# Fitting a minibinder to a bdelloid EF-hand protein

The binder covers two largely hydrophobic patches on an EF-hand domain-containing protein from Bdelloidea, one in each half of the target sequence. Both are lined with phenylalanine, leucine and methionine and rimmed by charged residues.

Target sequence, possibly one domain of the protein: MANTLTNAQRRELKDAFDVFDTDGSGKISHRELGNIFKALNVKVDDNQLKHLVNEMDTNGSGQIEFDEFCRVMAETYFKSYSQDELRVAFRQFDQDGSGYIQAQELESIMQKMGRRYNKDEIDAMVRSLDKSGDGKIGFDEFVQLFK

Starting binder, 76 residues: SRRVRRLRRRLYRQARRRYIRRGLSPREALEYVFRAEVELARFAREVRAAGGGDEEEARRAAARLLFKWLVYDILD

The predicted pose of the binder on its target:
């Protein structure tokens, strides 16, 4: 798992890790995790934070090191989604079975999910993925987002 | 940057609403925040590669990120 990360992927992870490593120590402490949950407005007590660190801390340092962060992200973020998984997600948007996602279908699913995007944002989402220029998102274009 | 901070706020708000209400563990919530920051770092890199001042490319990159974030809600 850790051997699957490219140097470019590790650089991206370093940029993200540095957001959490506020004192530049090269590690994320349970205190820094507390700040993350505070930003989420989620209450997690000190014992839960220390337990969480222990779950990730394979070296026994008491903190989350960059290599441990990379291992978590290789397993969760950089995993490959199968075509079947992506097709299931695509079908949530393609409500009429046309094989395409249009702005109105995006608007519909966002309303169901309690999400609020204005029309300009929805139109921008379609335009950002619509490489063929036909005003809608095909499955091939959808899949490219996850490469 | 100001756009990165706005996007971070939106991603975190959506993460809080969806996963916390579904009873996510602290570990699962943390992994989702890690994912958000990787996506934001990628966004910042894409905007910089496009010239930094190209507002249209910044809007397109932001829209791609927000759509991808929505799809993660469905995949998870």
């Amino acid at each position: 798992m850790a051997n699957t990360l490219t140097n470019a992927q590790r650089r991206e992870l370093k940029d993200a890790f540095d957001v959490f490593d506020t004192d530049g120590s090269g590690k994320i402490s349970h205190r820094e995790l507390g700040n993350i949950f505070k930003a989420l407005n989620v209450k997690v007590d000190d014992n839960q934070l220390k337990h969480l660190v222990n779950e990730m801390d394979t070296n026994g340092s008491g903190q989350i090191e960059f290599d441990e962060f990379c291992r978590v992200m290789a397993e969760t973020y950089f995993k490959s989604y199968s075509q079947d998984e992506l097709r299931v997600a695509f079908r949530q948007f393609d409500q009429d079975g046309s094989g395409y996602i249009q702005a109105q279908e995006l608007e519909s699913i966002m309303q169901k999910m309690g999400r609020r995007y204005n029309k300009d944002e929805i139109d921008a989402m379609v335009r950002s993925l619509d490489k063929s220029g036909d005003g809608k998102i095909g499955f091939d274009e959808f899949v490219q987002l996850f490469k | 940057s100001r756009r990165v901070r706005r996007l971070r706020r939106r991603l975190y708000r959506q993460a809080r609403r969806r996963y916390i209400r579904r009873g996510l563990s602290p570990r699962e919530a943390l992994e989702y925040v890690f994912r958000a920051e990787v996506e934001l770092a990628r966004f910042a890199r894409e905007v910089r590669a496009a010239g930094g001042g190209d507002e249209e490319e910044a809007r397109r990159a932001a829209a791609r990120l927000l759509f991808k974030w929505l799809v993660y809600d469905i995949l998870d």

The binder's second helix lies on the N-terminal patch, its third on the C-terminal patch, and its first along their edges. Every structure and change in binding described here is predicted, not measured. Replacements are always in the binder, and the residues they touch are the target's.

## Step 1

What does E37->F/Y72->H do, given that E37 rests on target A16, V19 and F20, and Y72 on Y81 and F146?

It is predicted to weaken binding greatly. The binder cannot be placed reliably, so contacts offer no explanation.

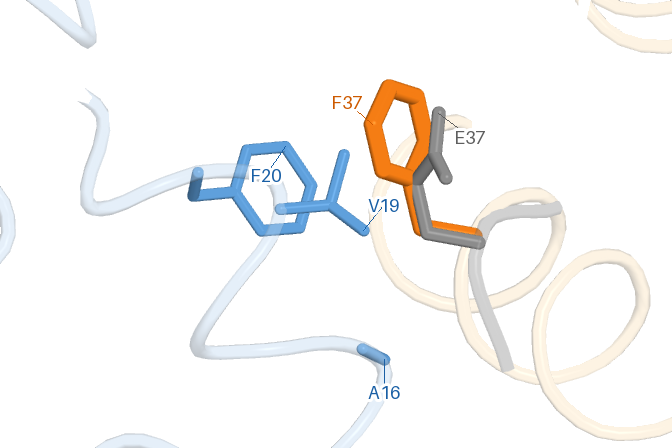
E37->F beside target A16, V19 and F20, with the old side chain gray, the new one orange and target residues blue. Dashes in these pictures mark polar contacts in a single prediction; only those that persist from model to model count as bonds in the text.

## Step 2

F34 nestles against target F20, F69 and M73, and Y72 against Y81 and F146. How does F34->H/Y72->N fare?

It scores far below the running best. H34 keeps the same neighbors, while N72 hydrogen-bonds to Y81 but leaves F146. Polar side chains probably suit these oily surfaces poorly.

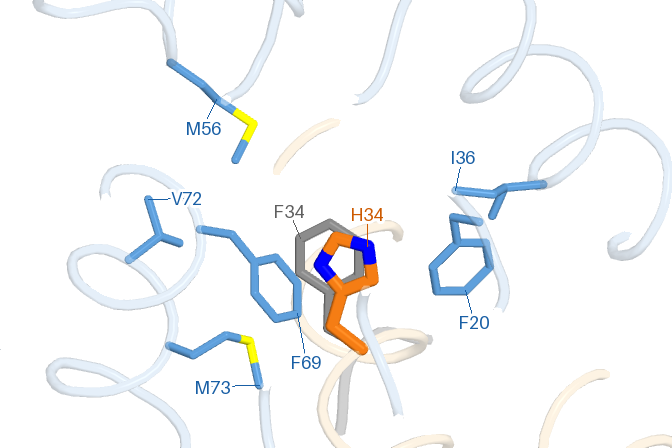
F34->H among target F20, F69 and M73.

## Step 3

What about E37->I/L66->E, where E37 touches target A16, V19 and F20, and L66 touches Y117?

Predicted binding weakens. Both keep their partners, and E66 adds a hydrogen bond to Y117. The cost may lie in the first helix, which loses hydrogen bonds to target G114 and R115.

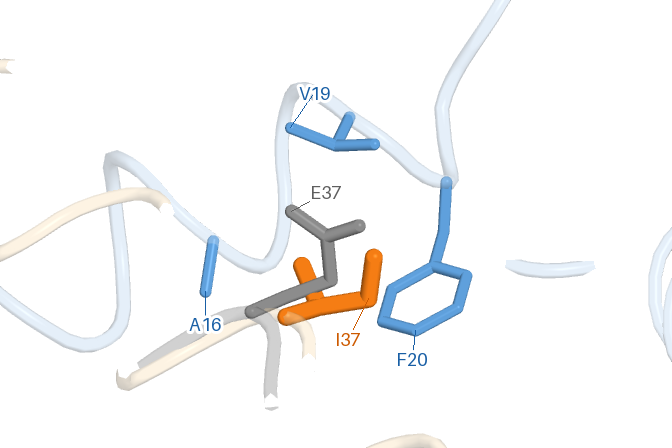
E37->I beside target A16, V19 and F20.

## Step 4

How does E37->A/R60->Q compare, with E37 on target A16, V19 and F20, and R60 only grazing S128?

It scores about level, and the starting design stays. A37 retains A16 and F20, while Q60 meets R127 and S128. The glutamate may be dispensable, unless Q60 offsets its loss.

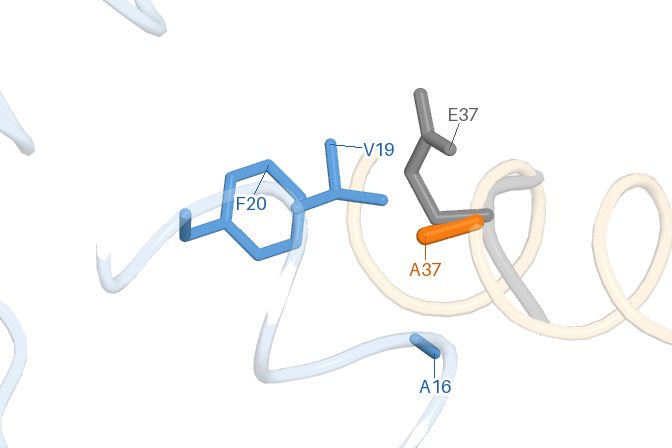
E37->A beside target A16, V19 and F20.

## Step 5

V71 sits among target F93, F142 and F146, and E37 by A16, V19 and F20. What follows from E37->V/V71->W?

The pair scores far below the running best, with no dependable model of the complex. Tryptophan might overfill the valine's space, but either replacement could be responsible.

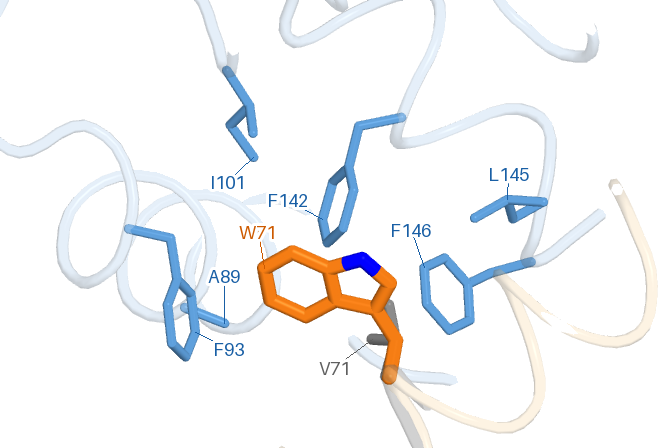
V71->W among target F93, F142 and F146.

## Step 6

R27 lies across target L52 and M56 and forms a salt bridge with E55. F67 reaches F93, L106, M125, L129, F142 and L145. What does R27->H/F67->S do?

It is predicted to weaken binding. H27 keeps the packing but trades the salt bridge for a hydrogen bond, and S67 reaches only L145, probably leaving a hydrophobic pocket underfilled.

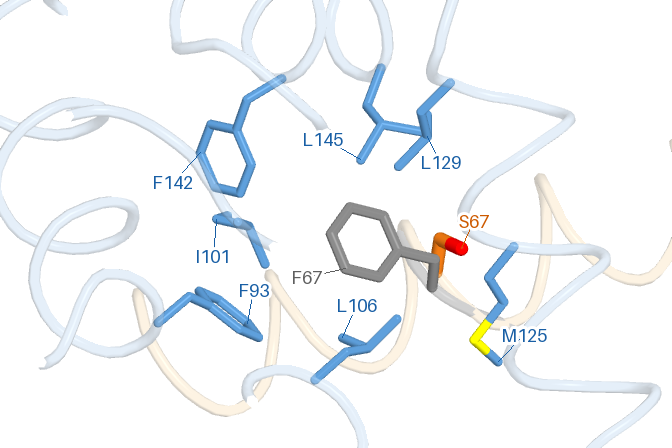
F67->S among target F93, L106, M125, L129 and L145.

## Step 7

How does R27->W/V33->I fare, given R27's contacts with target L52, E55 and M56, and V33's with F20, I36 and L40?

It scores below the running best. I33 keeps the same partners, while W27 gains V72 but gives up the E55 salt bridge. Extra packing may not repay the lost charge pair.

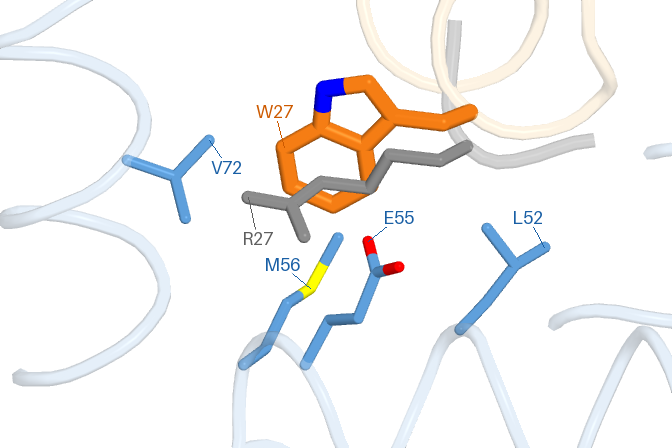
R27->W near target L52, E55, M56 and V72.

## Step 8

R17 hydrogen-bonds to the backbone of target G114, and F67 occupies the pocket around F93 and L129. What comes of R17->E/F67->L?

Predicted binding is essentially unchanged, and the pair is not kept. E17 hardly reaches G114, while L67 holds M125, L129 and L145. Leucine seems to fill enough of the pocket.

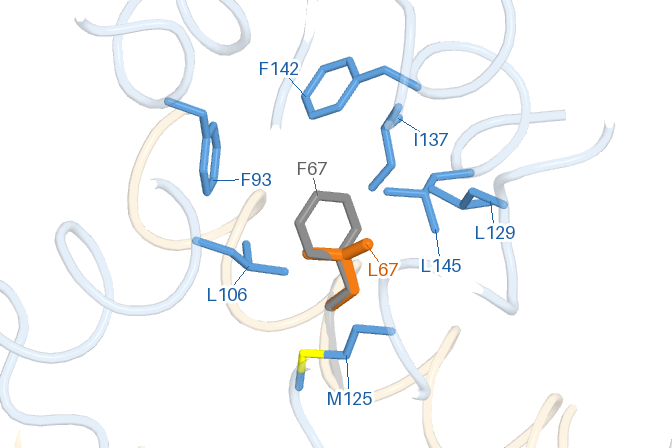
F67->L among target F93, M125, L129 and L145.

## Step 9

Q14 hydrogen-bonds to target R115 and Y117, while A29 just brushes F37 and L40. What happens with Q14->D/A29->L?

The pair is predicted to strengthen binding and gives a new running best. D14 forms a salt bridge with R115 and keeps the Y117 bond, while L29 settles against target F37, L40 and V42. Charge pairing, fuller packing or both may be responsible.

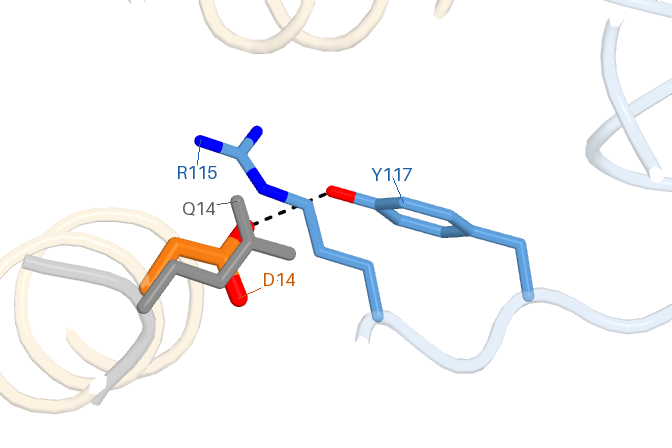
Q14->D beside target R115 and Y117.

## Step 10

What of R27->I/F34->A, where R27 meets target L52, E55 and M56, and F34 now meets F20, M56, F69 and M73?

It scores below the new running best. I27 gains V72 but loses the salt bridge, and A34 no longer reaches M56. Both the missing charge and the missing ring plausibly matter.

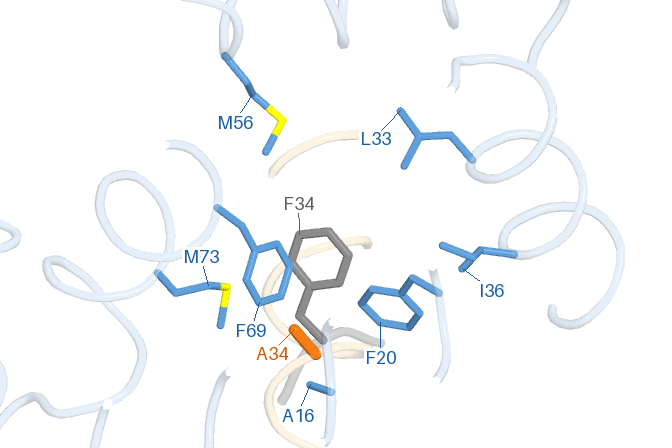
F34->A among target F20, M56, F69 and M73.

## Step 11

In the running best, P26 touches target F37 and V44, and Y72 touches Y77, Y81 and F146. How does P26->E/Y72->M compare?

It scores about the same and is set aside. E26 keeps F37, and M72 keeps Y77 and F146. Methionine may preserve hydrophobic packing that histidine and asparagine cannot.

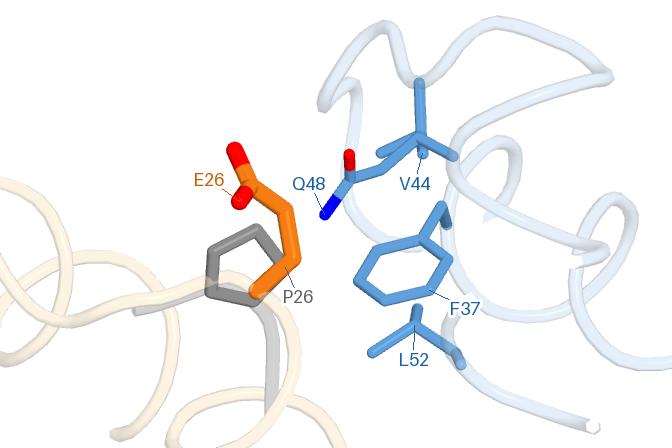
P26->E near target F37, V44, Q48 and L52.

## Step 12

And P26->E/A63->G, with P26 on target F37 and V44, and A63 on A124?

Predicted binding holds about steady, and neither replacement is kept. E26 loses V44, and G63 only skims the target. Binder L66 picks up target E121 and M125, perhaps compensating.

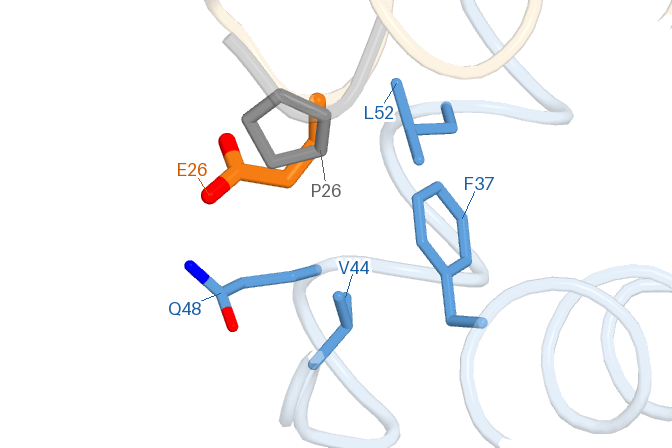
P26->E beside target F37 and V44.

## Step 13

F67 now contacts target F93, L106, M125, L129, I137 and L145, while W69 scarcely meets R115. What does F67->L/W69->M do?

It scores above the running best, and both replacements are carried forward. L67 touches M125, L129 and L145, M69 stays marginal, and binder Y32 gains a hydrogen bond to target R115. The replaced residues' contacts do not explain the gain, and neither can be credited alone.

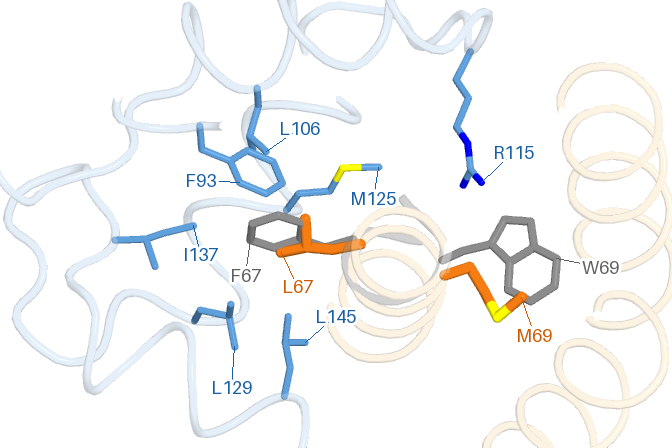
F67->L/W69->M with target R115, M125, L129 and L145.

## Step 14

E37 now rests on target F20, while E39 lies against Y77 and hydrogen-bonds to it. What results from E37->D/E39->W?

Binding is predicted to weaken sharply. Both keep their neighbors, but W39 lacks the hydrogen bond. That loss may contribute, as may repulsion between binder R17 and target R116.

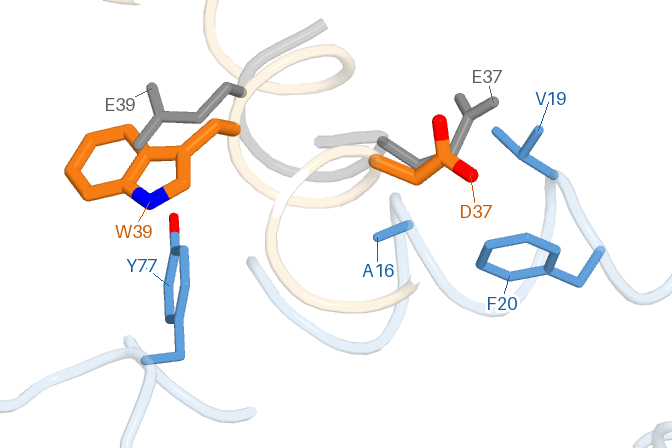
E37->D/E39->W with target A16, V19, F20 and Y77.

## Step 15

How does A15->M/E37->L fare, with A15 lightly touching target L40 and E37 against F20?

It falls far below the running best. M15 finds no lasting partner, and L37 stays on F20. The cause may be indirect: binder Y32 loses its bond to target R115, and binder R17 and R59 approach target arginines.

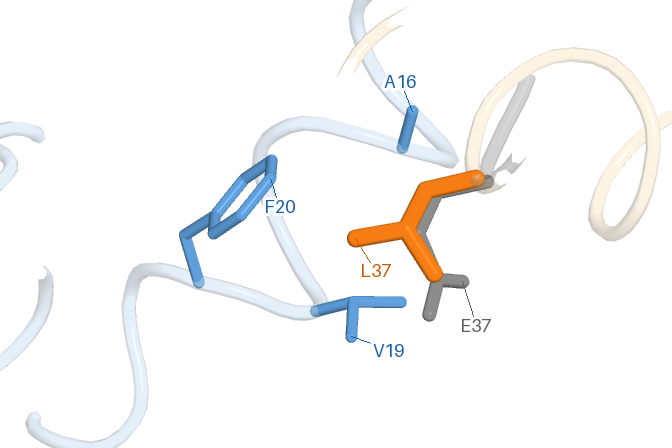
E37->L beside target A16, V19 and F20.

## Step 16

L29 covers target F37, L40 and V42, and F34 covers F20, F69 and M73. What does L29->W/F34->L bring?

A large drop in predicted binding follows. Both keep their partners, but binder Y12, R16 and P26 lose contacts nearby. Tryptophan may crowd that edge, or leucine may fit less snugly than the ring.

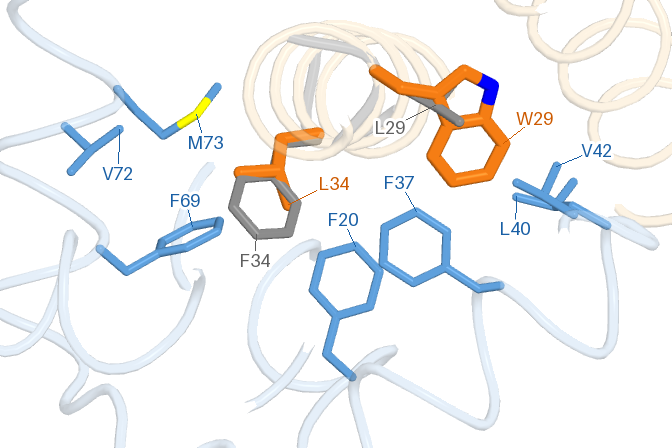
L29->W/F34->L with target F20, F37, L40, V42, F69 and M73.

## Which design comes out ahead?

The design from step 13, carrying Q14->D/A29->L/F67->L/W69->M, scores far above the start and has a confidently predicted interface.

Final sequence: SRRVRRLRRRLYRDARRRYIRRGLSPRELLEYVFRAEVELARFAREVRAAGGGDEEEARRAAARLLLKMLVYDILD

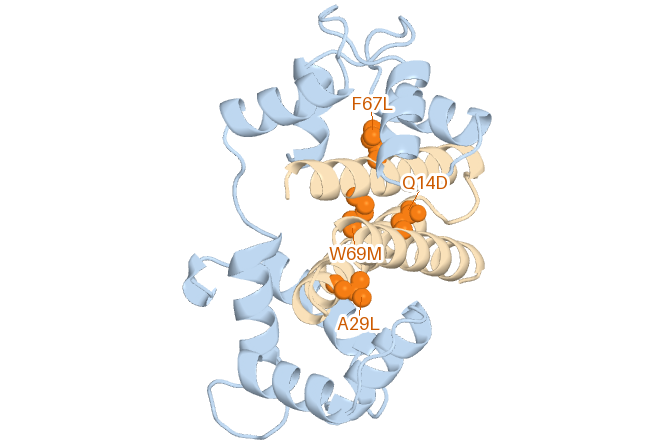
The final complex, with the target pale blue, the binder pale orange and the replaced side chains as orange spheres.

## What does this target want from a binder?

Because replacements come in pairs, preferences at single positions are inferences. On the N-terminal patch, the predictions favor leucine at binder position 29 and phenylalanine at 34. On the C-terminal patch, they favor a hydrophobic residue at 67, where leucine suffices, a compact valine at 71, and tyrosine or methionine at 72. Binder L30, V38, L70, I74 and L75 add packing but are untested.

Around the rim, the predictions favor matched polar partners: binder D14 by target R115 and Y117, R27 by target E55, and E39 by target Y77. They argue against small or polar residues at 34 and 67, histidine or asparagine at 72, and tryptophan at 27, 29, 39 or 71. Binder position 37 is safest as glutamate or perhaps alanine, since every other replacement tried there accompanies weaker predicted binding.